Mutations in a nanobody modelled against a bacterial DUF4214 domain-containing protein

A histidine on one of the target's helices lies at the heart of this site, within reach of all three binding loops of the nanobody. The target is a bacterial DUF4214 domain-containing protein, possibly a single domain of it. All structures and effects described here are model predictions, and none has been checked by experiment.

Target sequence: MKSALDEQIREFSPVDGSFLPLEGYFEEAFSSADPSEYYDAIFNLFERFPDDDGAGVFWSALHGMEAVGGYEEKLLAYFQRYPSEMTRTMLRRIRNSGVKQIGTTTIEGLL

Starting nanobody sequence: DVQLQASGGGSVQAGGSLRLSCVASQNILRFSYLGWYRQVPGSQRERVALIVFSFINYAGSVEGRFTISRDNAKNSIYLQMNNLKPEDSAVYYCRAESREAYWGQGTQVTVSS

A model of the two together, with the target as the first chain:
């Protein structure tokens, strides 16, 4: 079942180019009992704004997912469906940490 | 440009305590990620503790003994280290990250048995 917060992230559209309201949504998501429940909403957001980093705001979600973990298989699936600057960045960061594969897929081949 | 100054290291006997501080040259509310890392010679730098929003996590080897905190008014990040063990000896680095990552210069912690 979707929460109201999940829908707020999925349906977010900037007013006058401002992504700032997402900071509050991400804070709420990453303070929740299970932040991983919001990963699909966040990756959907990255897909909707594929050439953007939300004036830096999307990095907060990136750091939240990296801190919590358990995002890598979803990251791969979303990247392969619709690459975006944020998902590409997340893959580069995994590669730069020394990880070569997610599941059976080699990261370097994707980039 | 952001500078981080880590301090508070020193020598202490096992079982002792130290408090590390890291002062940022800019408002730390800019950073979505704050953390402490440590490194012994010949090893890779390892994460000890982090804060992202209100989410806090620790390496298993320090959980229950170390506490990360922040004081936004002082642009500072802290690591309270209690019940120190010789294996905690390392250079400790603070890290702050948004779009870019910034590292402190490190502060040496030496725990003697």
């Amino acid at each position: 079942m979707k929460s109201a917060l999940d829908e707020q992230i999925r349906e977010f559209s900037p007013v006058d180019g401002s992504f700032l309201p997402l900071e509050g949504y991400f804070e709420e998501a990453f303070s929740s009992a299970d932040p991983s429940e919001y990963y699909d909403a966040i990756f959907n957001l990255f897909e909707r704004f594929p050439d953007d980093d939300g004036a830096g705001v999307f990095w907060s979600a990136l750091h939240g997912m990296e801190a919590v973990g358990g995002y890598e298989e979803k990251l791969l699936a979303y990247f392969q469906r619709y690459p975006s600057e944020m998902t590409r960045t997340m893959l580069r960061r995994i590669r730069n940490s020394g990880v070569k594969q997610i599941g059976t897929t080699t990261i370097e081949g994707l980039l | 440009d952001v500078q981080l100054q880590a301090s508070g290291g020193g020598s202490v006997q096992a079982g002792g305590s130290l408090r590390l501080s890291c002062v940022a040259s800019q408002n730390i509310l800019r950073f979505s990620y704050l953390g402490w890392y440590r490194q012994v010679p010949g090893s890779q730098r390892e994460r000890v503790a982090l804060i992202v929003f209100s989410f806090i996590n620790y390496a298993g080897s320090v959980e229950g003994r170390f506490t990360i905190s922040r004081d936004n008014a002082k642009n500072s990040i802290y690591l309270q280290m209690n019940n120190l063990k010789p294996e905690d000896s390392a250079v400790y680095y603070c890290r702050a990250e948004s779009r870019e990552a910034y590292w402190g210069q490190g502060t040496q912690v030496t725990v003697s048995s």

Residues are numbered sequentially along each chain, without an antibody numbering scheme. The histidine is target His63, which meets binder Ser32 and Tyr33 in CDR1, Val52 in CDR2, and Glu97 and Ser98 in CDR3. On one side of it, CDR2 covers a largely nonpolar surface that includes target Phe26, Phe30, Ala67 and Val68. On the other, CDR3 reaches target Asp53, Trp59 and Arg93. Each mutant is compared with the parent sequence, meaning the best design at that point.

(1) Mutating binder Leu50 to Trp, in CDR2, lowers predicted affinity. The leucine rests against target Ala67, whereas the tryptophan finds no stable partner. Binder Phe53 gains contact with target Gly64, but binder Ser54 loses its hydrogen bond to target Ser31, and binder Arg99 leaves target Trp59. The large indole ring probably shifts the fit of the loops without adding useful packing of its own.

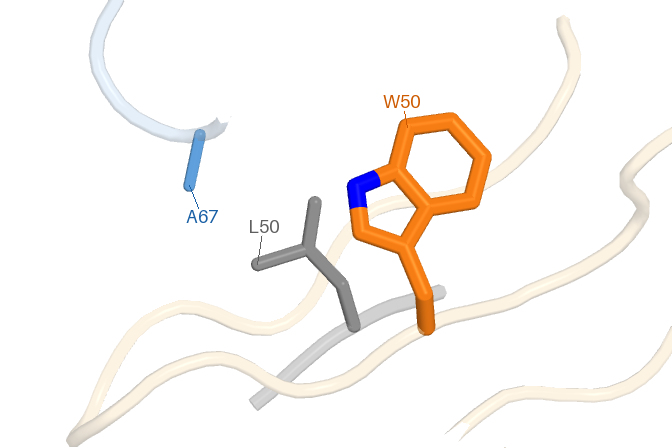
Binder Leu50 to Trp near target Ala67, with the old side chain in gray, the new one in orange and target residues in blue. These views use one predicted model apiece and draw its polar contacts as dashes; the text counts only contacts that most of the models share.

(2) With binder Arg99 to Tyr, in CDR3, predicted affinity is much lower. Arginine forms a salt bridge with target Asp53 while lying against target Trp59. Tyrosine keeps the tryptophan contact but has no charge to offer the aspartate. Aromatic packing appears to be a poor substitute for that ion pair.

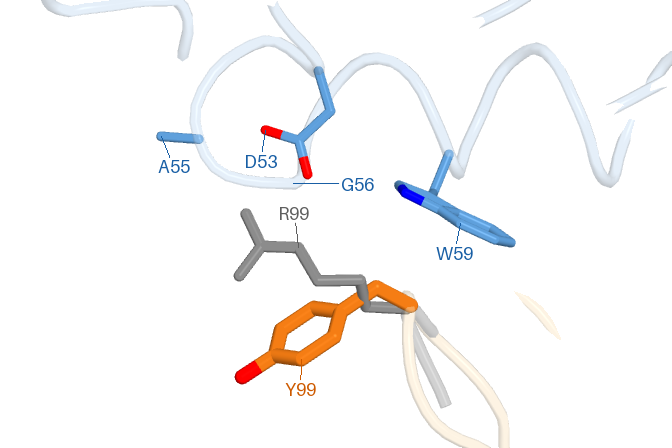
Binder Arg99 to Tyr, shown with target Asp53, Ala55, Gly56 and Trp59.

(3) Changing binder Ser32 to Leu, in CDR1, gives a far lower predicted affinity. The serine sits against target Ser60 and hydrogen-bonds to target His63. The mutant cannot be placed reliably on the target, so its contacts are unknown. A bulky side chain with no hydrogen-bonding group is plausibly ill suited to this close, polar spot.

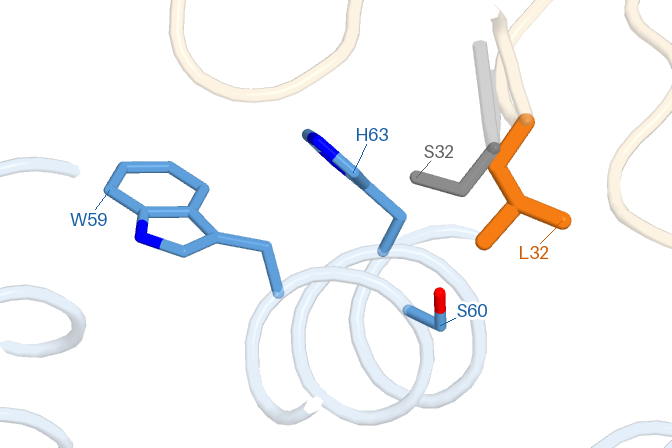
Binder Ser32 to Leu, shown with target Trp59, Ser60 and His63.

(4) Predicted affinity is lower for binder Phe53 to Leu, in CDR2. Both side chains touch target Phe26, Glu27, Phe30 and Ser60. Next door, binder Ser54 moves its hydrogen bond from target Ser31 to Glu27, while still touching Ser31. Since position 53 keeps its partners, the loss may lie in the quality of packing: a flat ring can offer the target's phenylalanines more surface than leucine can.

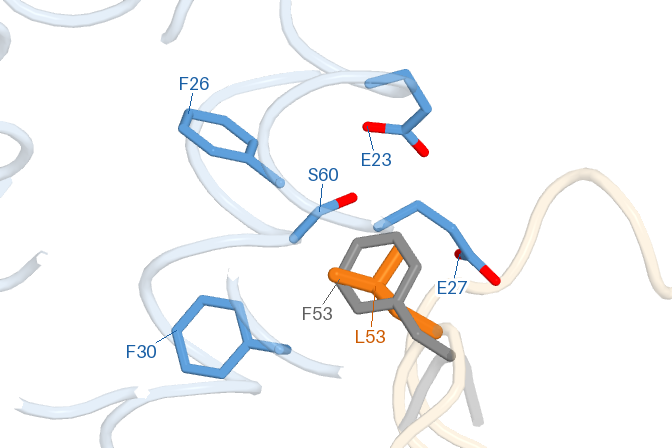
Binder Phe53 to Leu, shown with target Glu23, Phe26, Glu27, Phe30 and Ser60.

(5) Binder Ser32 to Asp also lowers predicted affinity. Aspartate preserves the hydrogen bond to target His63, adds one to target Ser60 and packs against both. However, it brings a negative charge close to target Glu23. Repulsion between the carboxylates, along with the cost of taking a charge out of water, probably outweighs the extra bonding.

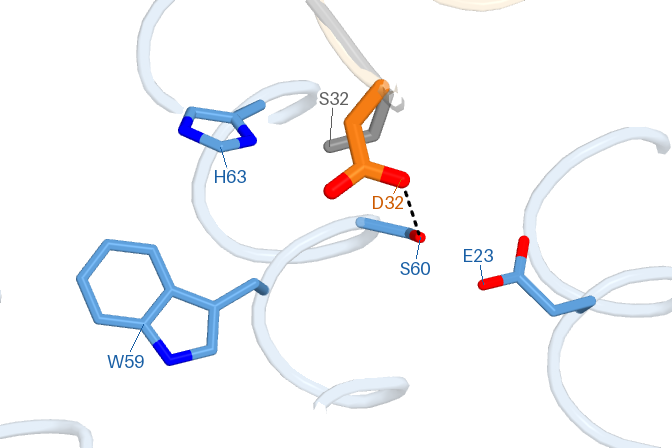
Binder Ser32 to Asp, shown with target Glu23, Trp59, Ser60 and His63.

(6) Binder Ser98 to Gly, in CDR3, raises predicted affinity. The serine makes a backbone hydrogen bond to target His63, while the glycine only grazes His63 and Trp59. These contacts do not account for the gain. Glycine permits backbone angles that other residues resist, so it may ease the loop between binder Glu97 and Arg99. Gly98 becomes part of the parent sequence.

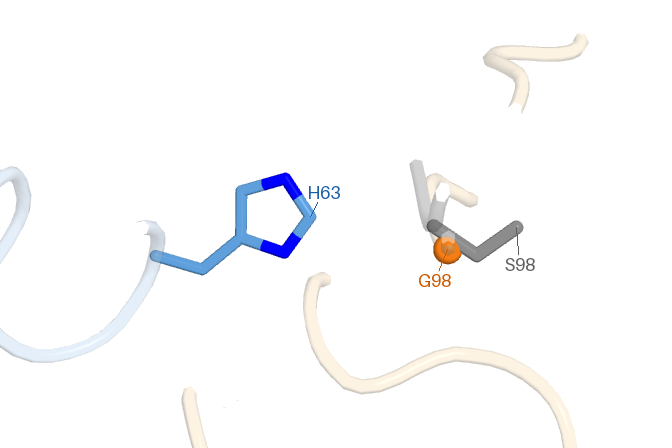
Binder Ser98 to Gly, shown with target His63.

(7) For binder Arg99 to Met, predicted affinity is lower than that of the new parent sequence. Methionine is long and flexible like arginine, and it lies along target Gly56 and Trp59, but the salt bridge to target Asp53 is gone. As with tyrosine, a neutral side chain keeps the tryptophan contact and still falls short, which points to the importance of the charge.

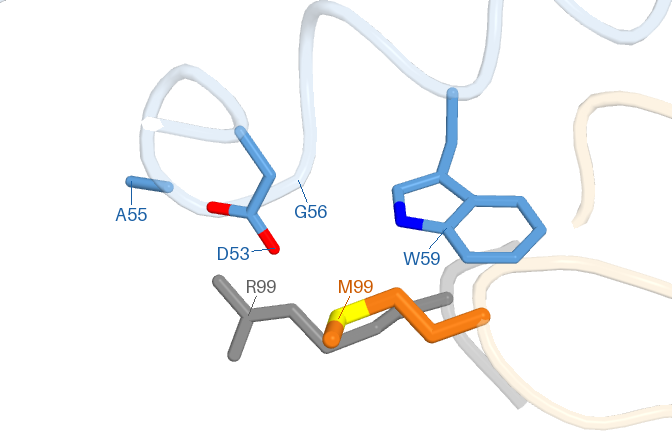
Binder Arg99 to Met, shown with target Asp53, Ala55, Gly56 and Trp59.

(8) Mutating binder Phe53 to Ile yields a lower predicted affinity. Isoleucine still reaches target Phe26, Glu27, Phe30 and Ser60, but binder Ser54 no longer hydrogen-bonds to target Ser31. The pattern resembles that of leucine and suggests that the ring both covers this surface better and helps to position its neighbour.

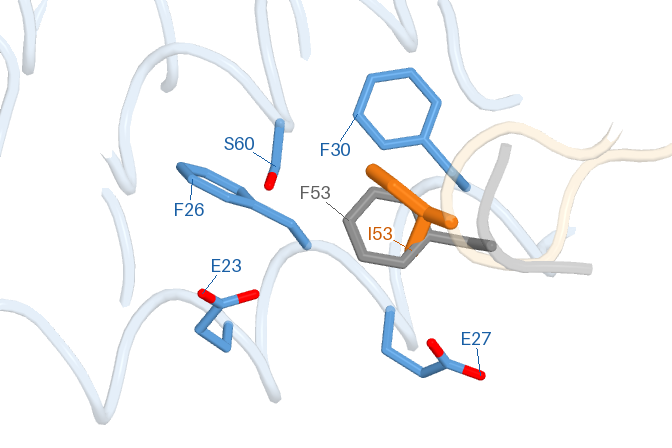
Binder Phe53 to Ile, shown with target Glu23, Phe26, Glu27, Phe30 and Ser60.

(9) Binder Ser32 to Asp, now made alongside Gly98, leaves predicted affinity much lower. The aspartate again lies near target Glu23, touches Ser60 and His63, and hydrogen-bonds to Ser60. This time the hydrogen bond that serine makes to His63 is not preserved. That may explain the larger penalty, while the proximity of like charges is common to both backgrounds.

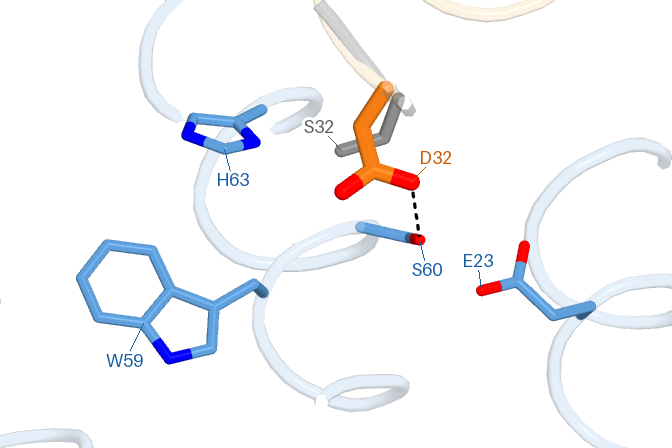
Binder Ser32 to Asp, shown with target Glu23, Trp59, Ser60 and His63.

(10) Predicted affinity is higher with binder Asn57 to Lys, in CDR2. The asparagine has no consistent contact with the target, and the longer lysine just reaches target Ala67. So faint a contact explains little, although an added positive charge may generally suit this acidic target. Lys57 is carried forward with Gly98.

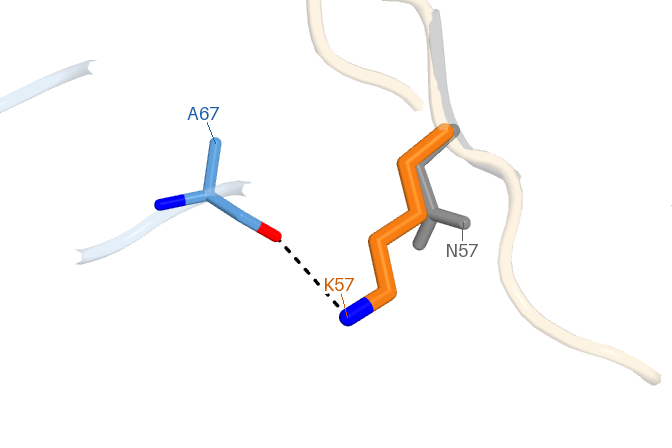
Binder Asn57 to Lys, shown with target Ala67.

(11) Binder Val52 to Leu, in CDR2, sharply lowers predicted affinity. Valine fits against target His63 and Ala67. Leucine retains His63 but exchanges Ala67 for target Phe30 and Gly64, and binder Phe53 loses its own contact with Phe30. Although only one carbon larger, leucine seems to intrude on the space that the neighbouring ring needs.

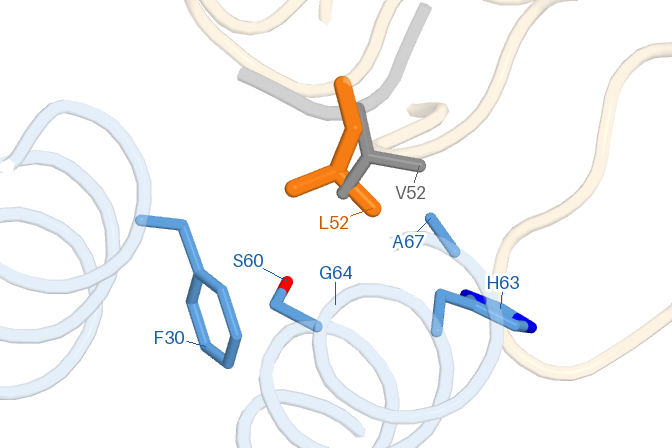
Binder Val52 to Leu, shown with target Phe30, Ser60, His63, Gly64 and Ala67.

(12) Binder Arg99 to Lys leaves predicted affinity essentially unchanged. Lysine reproduces both the salt bridge to target Asp53 and the packing on target Trp59, and the backbone of binder Gly98 gains a hydrogen bond to target His63. Set beside tyrosine and methionine, this suggests that the position needs a positive charge on a long chain, which either basic residue supplies. The parent sequence keeps Arg99.

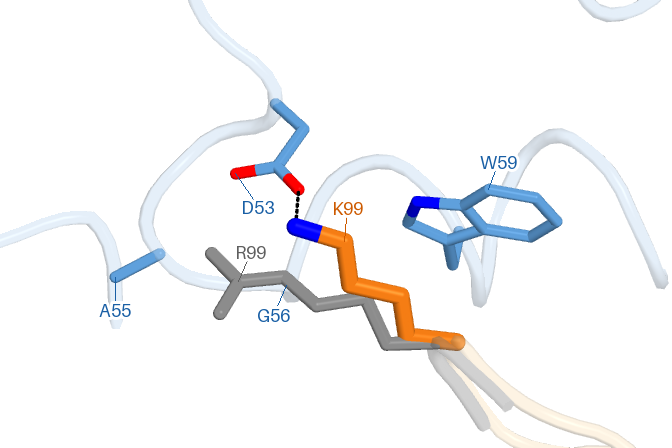
Binder Arg99 to Lys, shown with target Asp53, Ala55, Gly56 and Trp59.

(13) Changing binder Phe55 to Ile, in CDR2, gives a higher predicted affinity. The phenylalanine lies over target Ala67 and Val68, whereas isoleucine contacts Ala67 and target Phe30. Binder Leu50 no longer touches Ala67. The compact, branched side chain may nestle better between the helices bearing Phe30 and Ala67 while keeping the contact nonpolar. Ile55 joins Lys57 and Gly98 in the parent sequence.

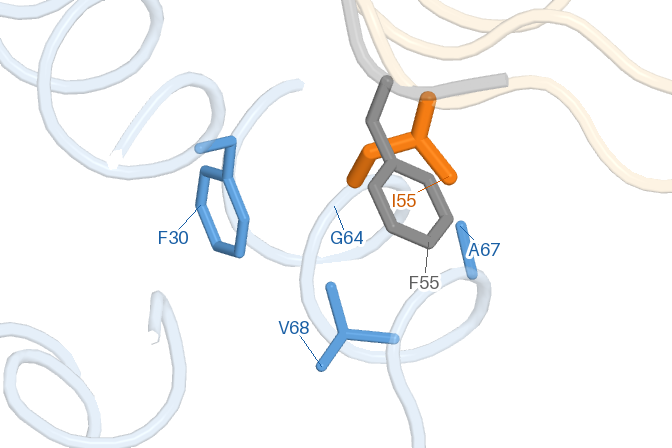
Binder Phe55 to Ile, shown with target Phe30, Gly64, Ala67 and Val68.

(14) With binder Ile55 to Arg, predicted affinity is far lower. Arginine gives up the packing on target Phe30 and Ala67. It instead hydrogen-bonds to the backbone of target Phe30 and target Ser32, and touches target Pro35 and Val68. Binder Arg99 also loses a contact it has in the parent sequence, with target Ala55. The new polar bonds probably cannot repay the lost hydrophobic fit and the cost of placing a charge on this surface.

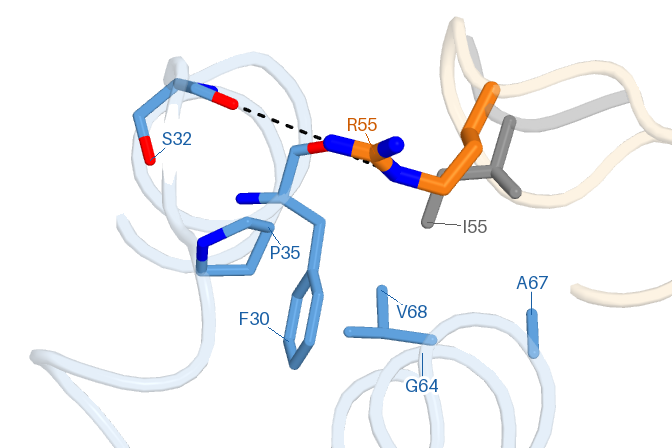
Binder Ile55 to Arg, shown with target Phe30, Ser32, Pro35, Gly64, Ala67 and Val68.

(15) Binder Phe53 to Val results in lower predicted affinity. Valine touches target Glu27, Phe30 and Ser60 but no longer reaches Phe26. Binder Ser54 gains hydrogen bonds to the backbone of target Glu27, Phe30 and Ser31, while binder Ile55 leaves target Ala67 and binder Arg99 leaves target Ala55. Like leucine and isoleucine, valine appears unable to replace the broad face of the ring.

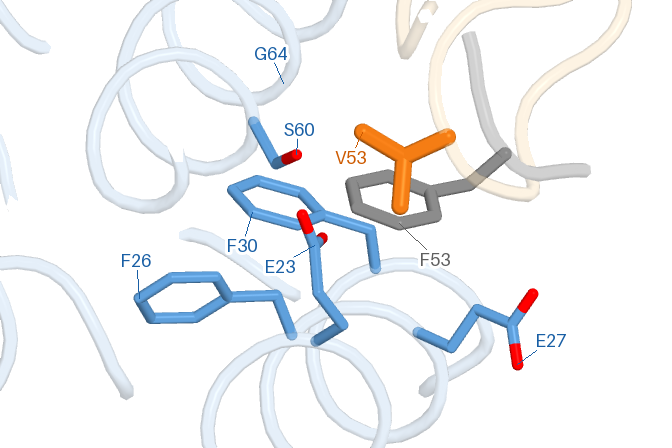
Binder Phe53 to Val, shown with target Glu23, Phe26, Glu27, Phe30, Ser60 and Gly64.

(16) Predicted affinity is about the same for binder Ser54 to Lys, in CDR2. The serine hydrogen-bonds to target Ser31, which the lysine merely brushes. This bond may therefore contribute little, or the added charge may offset its loss. Its loss alone is unlikely to explain the earlier penalties at positions 50 and 53. Ser54 is retained.

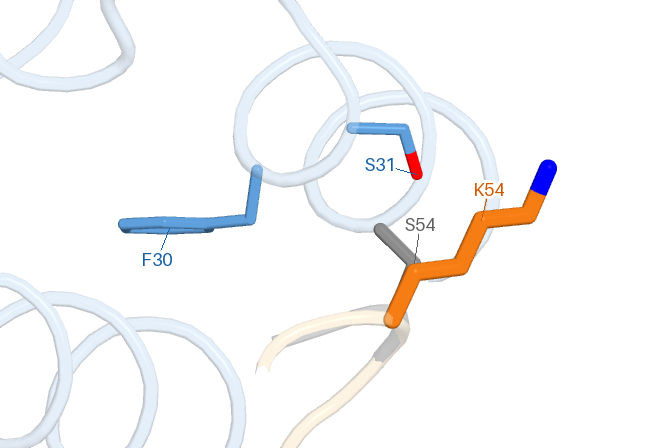
Binder Ser54 to Lys, shown with target Phe30 and Ser31.

The best design overall combines Phe55 to Ile, Asn57 to Lys and Ser98 to Gly. Its predicted affinity is much higher than that of the starting nanobody, and its interface is modelled with confidence. In this complex, binder Lys57 hydrogen-bonds to the backbone of target Ala67, which may help to explain its benefit.

Final nanobody sequence: DVQLQASGGGSVQAGGSLRLSCVASQNILRFSYLGWYRQVPGSQRERVALIVFSIIKYAGSVEGRFTISRDNAKNSIYLQMNNLKPEDSAVYYCRAEGREAYWGQGTQVTVSS

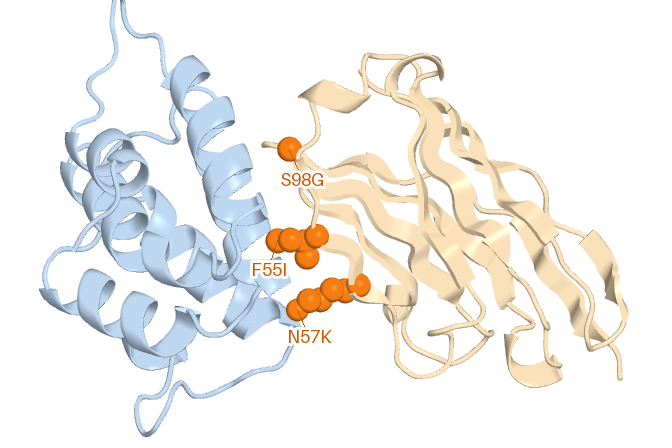
The whole final complex, with the target in pale blue, the binder in pale orange and the side chains that differ from the start as orange spheres.

For this target, the predictions favor a close fit around His63, with nonpolar packing on one side and paired charges on the other. Binder position 32 suits a small, neutral hydrogen-bonding residue, and position 52 a compact valine. Position 53 prefers an aromatic ring against target Phe26 and Phe30, whereas position 55 does best with a branched aliphatic side chain against target Phe30 and Ala67. Position 99 calls for arginine or lysine to pair with target Asp53 and lie along Trp59. Lysine at 57 and glycine at 98 are favored for less certain reasons, and position 54 accepts serine or lysine. Binder Tyr33 and Glu97 both contact target His63, and Glu97 pairs with target Arg93, but neither is tested by mutation. The predictions argue against extra bulk at binder positions 32, 50 and 52, a negative charge near target Glu23, smaller aliphatic residues at 53, arginine at 55 and a neutral residue at 99.